# A nanobody against the autoinducer 2-degrading protein LsrG

The target is LsrG from Alphaproteobacteria, a protein involved in breaking down the bacterial signal autoinducer 2. Its binding site combines a beta strand near the C terminus, part of the N-terminal strand and one face of a neighbouring helix.

Target sequence: MYAVCVTFHIRPDAFDKFLRRMHQQADDSLSKEEGCHRFDVCHDGGLSSAIFLYELYEDRRAFELHSESEHFLAFDAEVSGWTLKKEVSTFENVRPGGP

Starting nanobody (VHH) sequence: QVQLVESGGGLVQAGGSLRLSCAASGRTDGINSMGWYRQAPGKQRELVAAITSSGRTNYGDFVKGRFTISRGNAKNTVYLQMNSLSVEDTAVYYCAASNWEFKNNGGLFGLLYKYWGQGTQVTVSS

A model of the two together, with the target as the first chain:
């Protein structure tokens, strides 16, 4: 398993549309990528204008395929103008919780 | 649009030193992390050094303290000081830049570098 933790810091005036587009990207990853096992979208309702992602992939190669996919590249291009900062942490040692 | 231009490569004797420079131009306000990769003939491209906007650094295992990455005051220029060079360091050295701020040392992420330079040749002679 390969975990990817992302934080987007978003222009406050773009938070709602970013969140809607982010939900679409999460759905695309889960439906179109065999190696994407989890894609959680977390936020505080826009109070901090930030979105946290917990992504879980089969392995590092599955994440590479995600990063090269047409649906991700389209998402990345669309949200770039709404994004103030994006941060990432990755983990190669993962013990998945539950079931 | 970001353009990266490397300089400072060339021919150097074994045991010698070189300093590589990389200047970013264009829309540089979105660059968070920058780094150096190298590729020798017949080999895969490998990380040499990376530096984040906060100044945190990561090095490839083969560096063994011989190289130092640093970032210019404007944060759109990075340098690679290479000391104690050996023939095994002969390669094309590429500058790379990423929109991501890397927050941990859990992996060196060539795949998340969006912008790449054309490379500068470093040749170490015995």
């Amino acid at each position: 398993m390969y975990a990817v933790c992302v934080t987007f810091h978003i222009r406050p005036d773009a938070f709602d549309k970013f969140l809607r587009r982010m939900h679409q990207q999460a759905d695309d990853s889960l439906s179109k990528e065999e190696g994407c096992h989890r894609f959680d979208v977390c936020h505080d309702g826009g109070l901090s204008s930030a979105i946290f992602l917990y992504e879980l992939y089969e392995d590092r190669r599955a994440f590479e395929l995600h990063s090269e996919s047409e649906h991700f590249l389209a998402f990345d291009a669309e949200v770039s103008g709404w994004t103030l900062k994006k941060e990432v942490s990755t983990f190669e040692n993962v013990r998945p919780g539950g079931p | 649009q970001v353009q990266l231009v490397e300089s400072g490569g060339g021919l150097v004797q074994a045991g010698g030193s070189l300093r590589l420079s990389c200047a970013a131009s264009g829309r540089t306000d979105g660059i968070n992390s920058m780094g150096w990769y190298r590729q020798a003939p017949g080999k895969q491209r490998e990380l040499v050094a990376a530096i984040t906007s906060s100044g945190r650094t990561n090095y490839g295992d083969f560096v063994k303290g011989r190289f130092t990455i640093s970032r210019g005051n404007a944060k759109n220029t990075v340098y690679l000081q290479m000391n104690s060079l050996s023939v095994e360091d002969t390669a094309v050295y590429y500058c790379a830049a990423s929109n991501w701020e890397f927050k941990n040392n859990g992996g060196l992420f060539g795949l998340l570098y969006k912008y790449w330079g054309q490379g500068t040749q470093v040749t170490v002679s015995s």

All structures and binding effects described here are computed, and none is measured. Residues are numbered sequentially along each chain, without an antibody numbering scheme.

The starting binder engages the site through its CDR3 loop. Binder residues Asn99 to Asn104 run along the target strand from Lys85 to Thr90, while binder Leu111 and Leu112 lie against the helix around target Phe63. Each variant is made from, and compared with, the parent sequence, meaning the best design so far.

## The middle of CDR3

With binder Leu108 changed to Gln, the nanobody is predicted to bind far less avidly. Leu108 has no lasting contact with the target, and the Gln variant cannot be placed reliably, so contacts do not explain the loss. The leucine may help the loop hold its shape, and it stays.

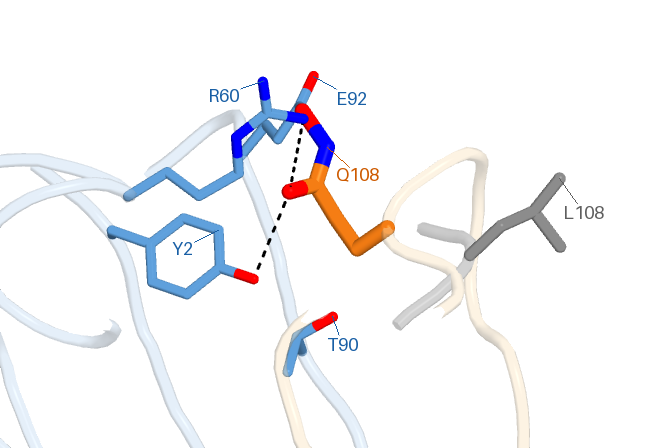
Binder Leu108 to Gln, with the old side chain in gray, the new one in orange, and target Tyr2, Arg60, Thr90 and Glu92 in blue. Here and below, any dashes link polar atoms that lie close in one sampled model; the description keeps to bonds found in a majority of the models.

Upon the substitution of binder Leu111 to Glu, the complex is expected to form about as readily as before. Like leucine, glutamate rests against target Phe63 and Glu64, and it adds a salt bridge to target Arg60. That attraction may be offset by the cost of shedding water and sitting beside the acidic Glu64. The parent sequence is unchanged.

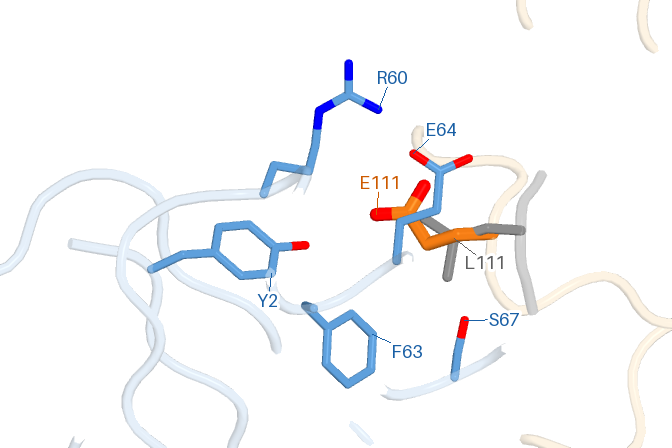
Binder Leu111 to Glu, with target Tyr2, Arg60, Phe63, Glu64 and Ser67.

After binder Asn104 is changed to Arg, the modelled nanobody holds on far more loosely than the parent sequence does. Asn104 lies against target Ser89 and hydrogen bonds to the backbone of target Thr90, whereas the variant has no dependable binding geometry. A long, charged side chain probably cannot reproduce this short-range polar fit. Asn104 is retained.

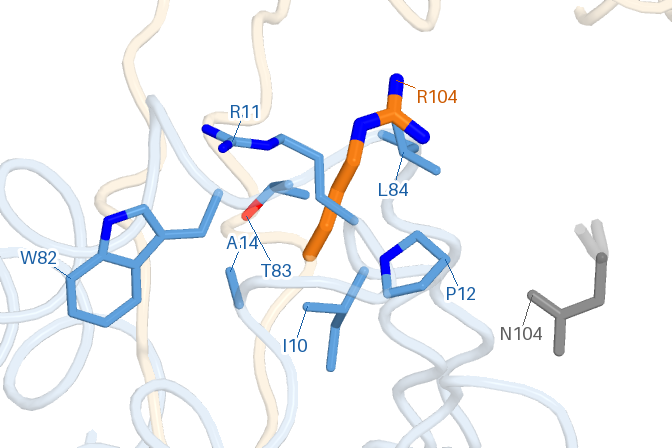
Binder Asn104 to Arg, with the variant laid onto the earlier design's pose and target residues including Ile10, Arg11, Trp82 and Leu84.

## The hydrophobic side chains of CDR3

If binder Phe102 is changed to Tyr, predicted affinity falls sharply. The phenylalanine ring leans on target Val88, and with tyrosine no convincing complex emerges. The only addition is a hydroxyl, which suggests that the surroundings of the ring tolerate extra length or polarity poorly. The substitution is dropped.

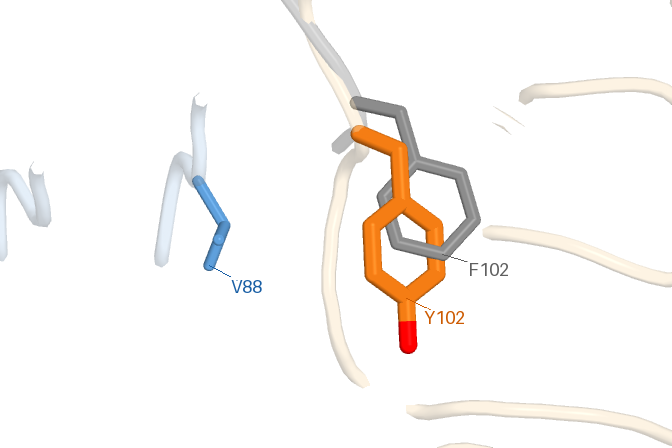
Binder Phe102 to Tyr, with target Val88.

With binder Phe102 changed to Leu, the nanobody is expected to bind much less avidly. Leucine could in principle suit the hydrophobic target Val88, yet the variant's position on the target is uncertain. Hydrophobicity alone seems insufficient here, and the flat shape of the ring may matter. Phe102 stays.

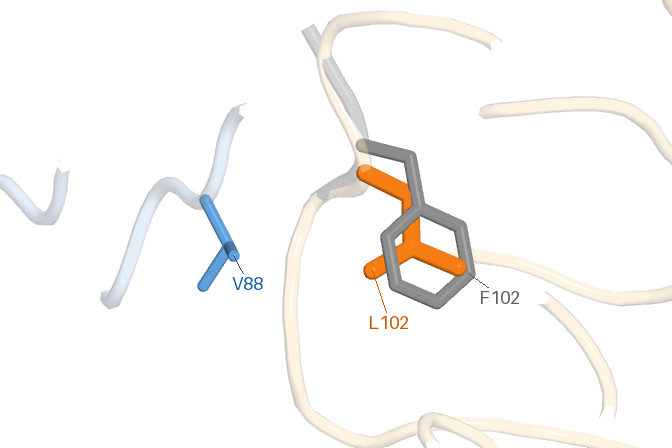
Binder Phe102 to Leu, with target Val88.

Upon the substitution of binder Leu108 to Glu, the complex is predicted to form far less readily. There is no persistent target contact to lose, and no trustworthy model of the new complex to inspect. Both a neutral and a charged polar replacement fare poorly, which fits a hydrophobic role within the binder itself. Leu108 is kept.

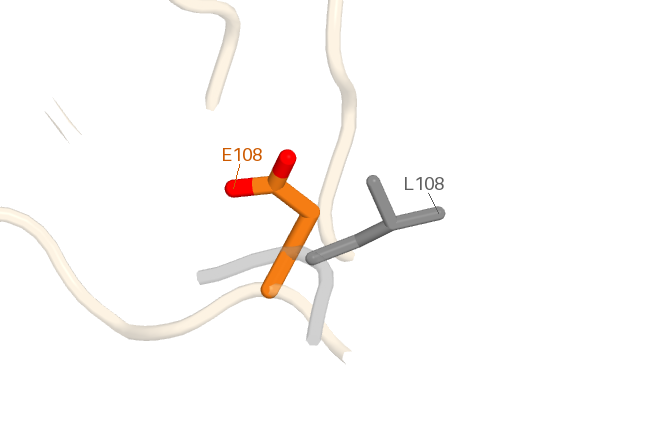
Binder Leu108 to Glu, with no target residue close enough to be drawn.

After binder Phe109 is changed to Pro, the nanobody is predicted to hold on more tightly than the parent sequence does. Phenylalanine only grazes target Arg60, while proline sits against target Phe63 and Thr90. Binder Leu111 trades target Phe63 for Glu68, and binder Phe102 loses its close contact with target Val88. The compact proline ring restricts the backbone and may settle the loop between helix and strand. This variant becomes the parent sequence.

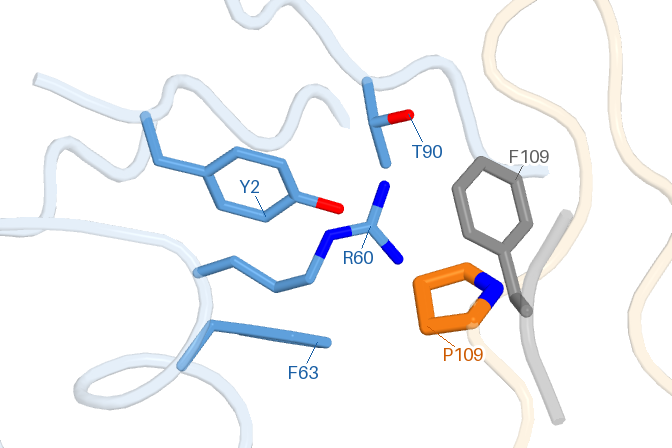
Binder Phe109 to Pro, with target Tyr2, Arg60, Phe63 and Thr90.

## CDR1 and the surface between strand and helix

If binder Asn32 is changed to Gln, computed affinity increases. This CDR1 asparagine has no regular contact with the target, and glutamine, one methylene longer, just brushes target Lys85. Meanwhile, a salt bridge between binder Lys103 and target Glu87 disappears, so the contacts do not readily account for the gain. Gln32 joins Pro109 in the parent sequence.

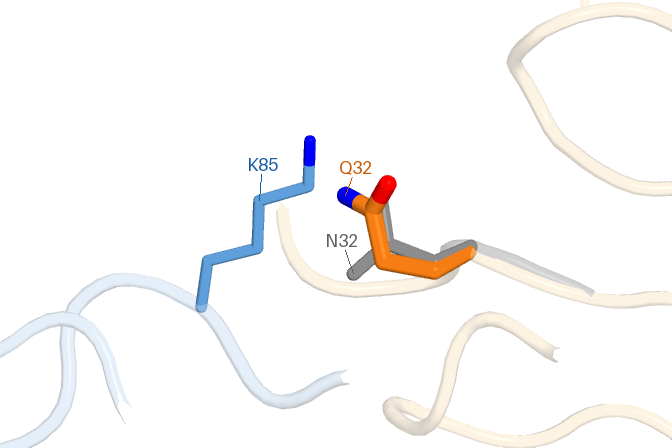
Binder Asn32 to Gln, with target Lys85.

With binder Pro109 changed back to Phe, the modelled nanobody binds far less avidly. Phenylalanine rests on target Arg60 in place of Phe63 and Thr90, and the binder shifts. Binder Glu101 and Phe102 gain packing against target Lys85 and Val88, respectively, but binder Trp100 loses target Val6, Phe8 and Glu87. Position 109 therefore appears to influence how the rest of the loop is seated. Pro109 remains.

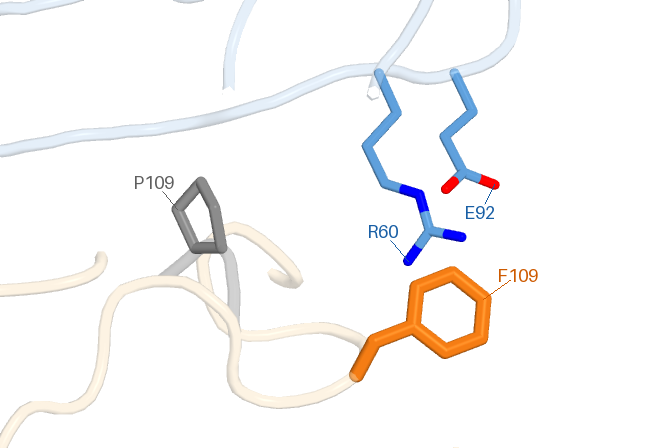
Binder Pro109 to Phe, with the old binder laid onto the new pose and target Arg60 and Glu92.

## The target's nonpolar surface

Upon the substitution of binder Trp100 to His, the complex is expected to form much less readily. Tryptophan spans target Val6 and Phe8 on one strand and Lys86, Glu87 and Val88 on another. The histidine variant finds no well-defined placement, probably because its smaller, more polar ring cannot cover that surface. Trp100 is retained.

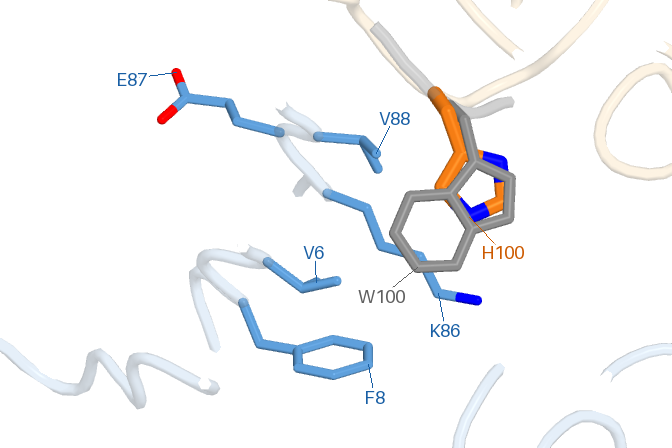
Binder Trp100 to His, with target Val6, Phe8, Lys86, Glu87 and Val88.

After binder Leu112 is changed to Asp, the predicted hold on the target is far looser than that of the parent sequence. Leucine lies against target Phe63, and the aspartate variant yields no reliable bound structure. A short carboxylate that prefers water is likely a poor partner for this aromatic ring. Leu112 stays.

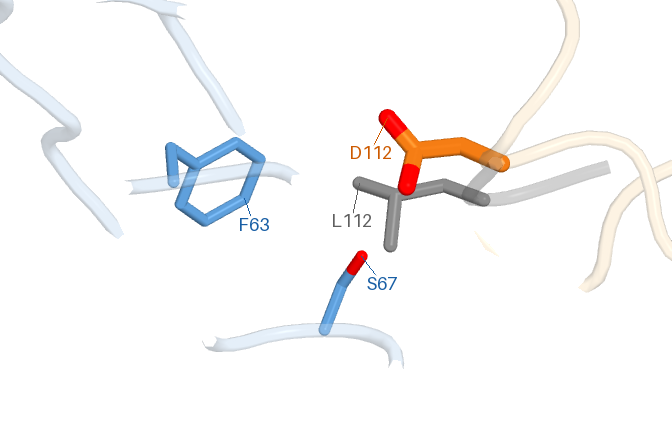
Binder Leu112 to Asp, with target Phe63 and Ser67.

If binder Phe102 is changed to Leu, now alongside Gln32 and Pro109, predicted affinity drops steeply. Phenylalanine only skims target Val88 in this parent sequence, and leucine makes fuller contact with it, so the contacts do not explain the result. Taken together, the variants at this position suggest that the unmodified phenyl ring supports the loop's conformation. Phe102 is kept.

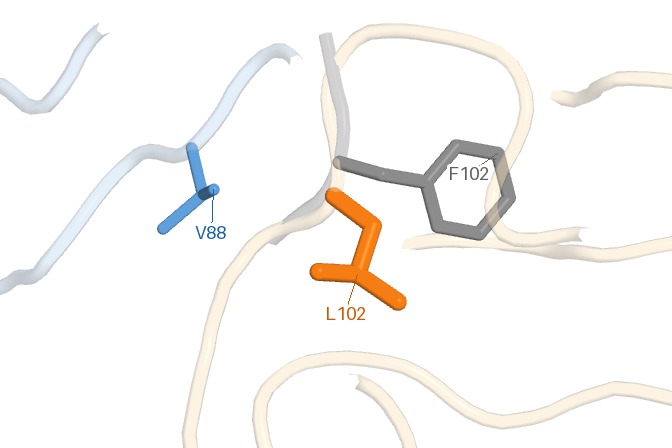
Binder Phe102 to Leu, shown with target Val88.

## Around the C-terminal strand and the base of CDR3

With binder Gly106 changed to Leu, the nanobody is predicted to bind much less avidly. Glycine lightly touches target Thr90, whereas leucine finds no stable partner. Binder Pro109 also loses target Phe63, and binder Leu111 loses target Glu68. The added bulk may distort the loop and draw it away from the helix. The substitution is not carried forward.

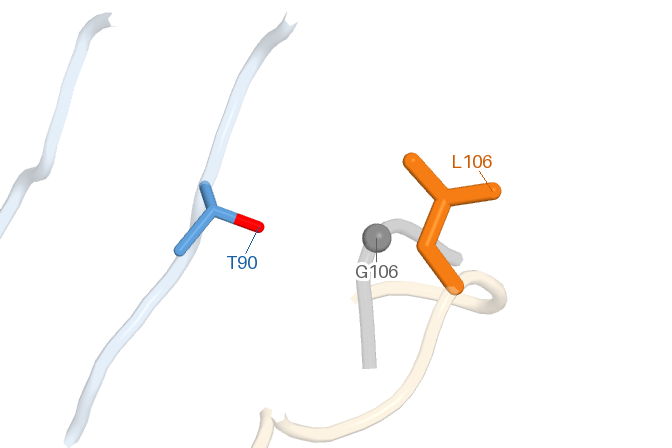
Binder Gly106 to Leu, with target Thr90.

Upon the substitution of binder Asn104 to Ser, the modelled complex forms less readily. Serine preserves both the contact with target Ser89 and the hydrogen bond to the backbone of target Thr90, so no missing interaction accounts for the decline. Asparagine may simply fit better than either the shorter serine or the much longer arginine, and it remains.

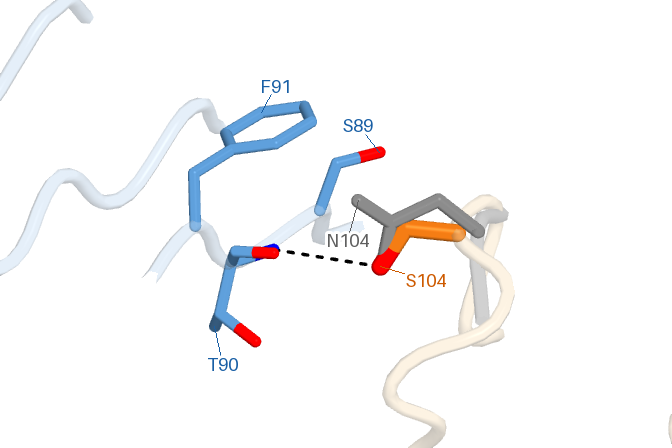
Binder Asn104 to Ser, with target Ser89, Thr90 and Phe91.

After binder Tyr113 is changed to Val, the nanobody is expected to hold on more loosely than the parent sequence does. Neither residue contacts the target consistently, and binder Leu112 even gains contact with target Val88. The cause is unclear, although the tyrosine may brace the base of CDR3. Tyr113 stays.

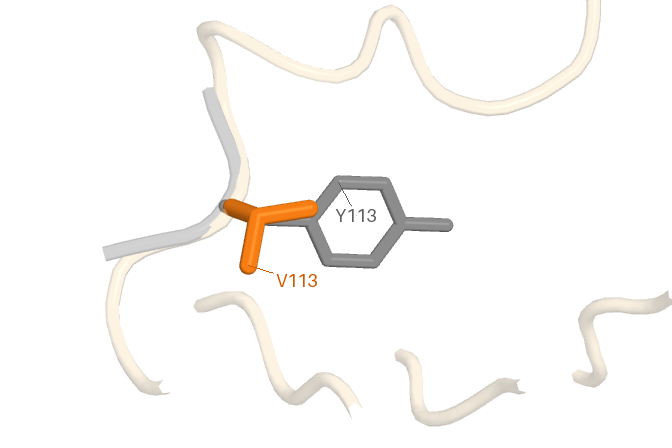
Binder Tyr113 to Val, with no target residue close enough to be drawn.

If binder Glu101 is changed to Asp, computed affinity decreases greatly. Both residues form a salt bridge with target Lys85, make backbone hydrogen bonds with target Lys86 and Val88, and sit near the like charge of target Glu87. Aspartate also presses against Lys85 and Glu87. Elsewhere, binder Phe102 gains packing with target Val88 and binder Pro109 loses target Thr90. Keeping the salt bridge with a shorter side chain may strain the loop or worsen the repulsion. Glu101 is retained.

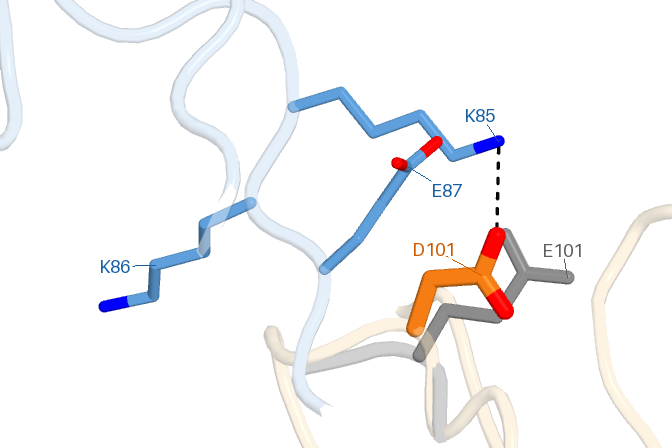
Binder Glu101 to Asp, with target Lys85, Lys86 and Glu87.

## The helix face and the adjoining strand

With binder Leu111 changed to Ser, the nanobody is predicted to bind far more avidly. In the parent sequence, leucine lies against target Glu64 and Glu68, an acidic setting for a hydrocarbon. Serine instead hydrogen bonds to target Ser67, and the gain comes even though binder Lys103 now sits near the like charge of target Lys85. A small, neutral, polar group probably suits this helix face better than leucine or glutamate, although glutamate was tried in an earlier parent sequence. Ser111 is carried forward.

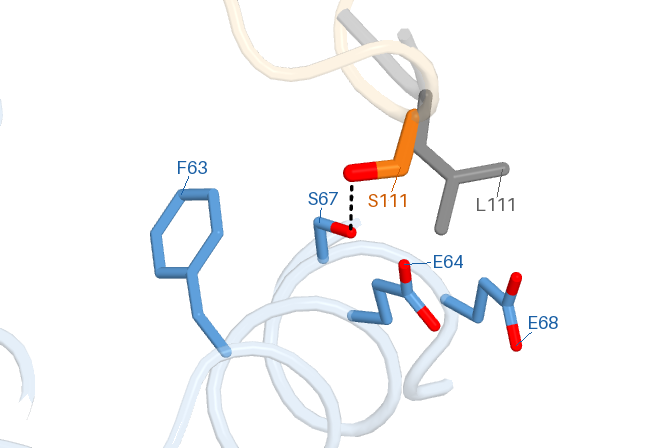
Binder Leu111 to Ser, with target Phe63, Glu64, Ser67 and Glu68.

Upon the substitution of binder Gly106 to Ser, the complex is expected to form about as readily as before. Glycine makes only glancing contact with target Arg60 and Thr90, while serine adds a hydrogen bond to the Thr90 backbone. The position seems to accept a small side chain, in contrast to leucine, but the new bond may only repay the loss of water or of glycine's backbone freedom. Gly106 stays.

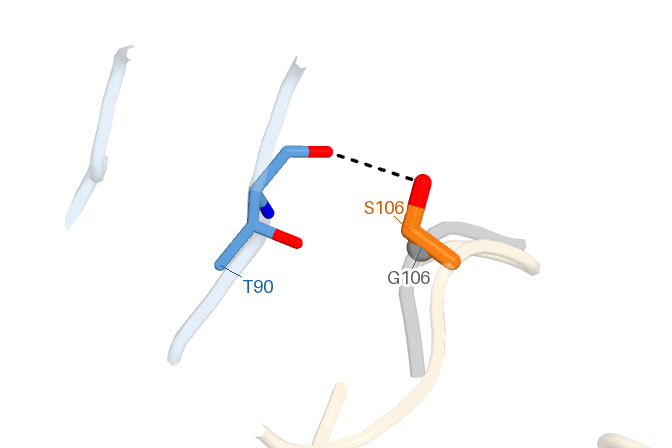
Binder Gly106 to Ser, with target Thr90.

## The whole interface

The best design carries Asn32 to Gln, Phe109 to Pro and Leu111 to Ser. It is predicted to bind far better than the starting nanobody, and its interface is modelled with confidence.

Final sequence: QVQLVESGGGLVQAGGSLRLSCAASGRTDGIQSMGWYRQAPGKQRELVAAITSSGRTNYGDFVKGRFTISRGNAKNTVYLQMNSLSVEDTAVYYCAASNWEFKNNGGLPGSLYKYWGQGTQVTVSS

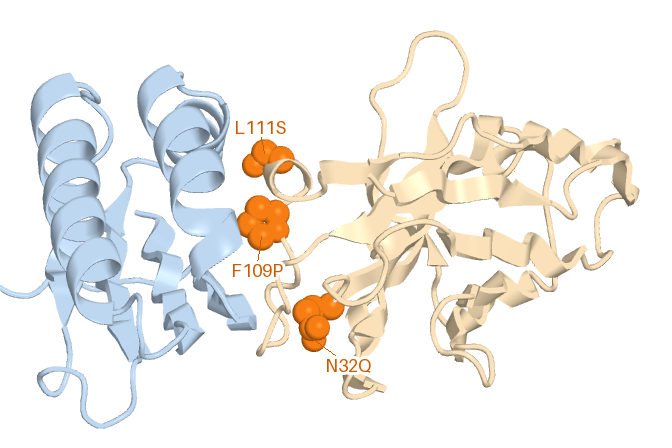
The final complex, with the target in pale blue, the binder in pale orange and the side chains that differ from the start as orange spheres.

Along the strand, the predictions favor a CDR3 that pairs backbone to backbone with target Lys86 and Val88, through binder Glu101 and Lys103. They favor the broad ring of binder Trp100 over target Val6, Phe8 and Val88, the full reach of binder Glu101 toward target Lys85, and the mid-sized amide of binder Asn104 beside target Ser89 and Thr90.

Toward the helix, they favor nonpolar binder residues, Pro109 and Leu112, against target Phe63, and the small hydroxyl side chain of binder Ser111 at target Ser67, between the acidic residues. In CDR1, glutamine is preferred to asparagine at position 32, for reasons that remain unclear.

The predictions disfavor shrinking binder residues 100, 101 or 104, placing arginine at 104 or aspartate at 112, and adding bulk at 106. They also favor keeping binder Phe102, Leu108 and Tyr113, which make little or no contact with the target but may hold the loop in the shape this site requires.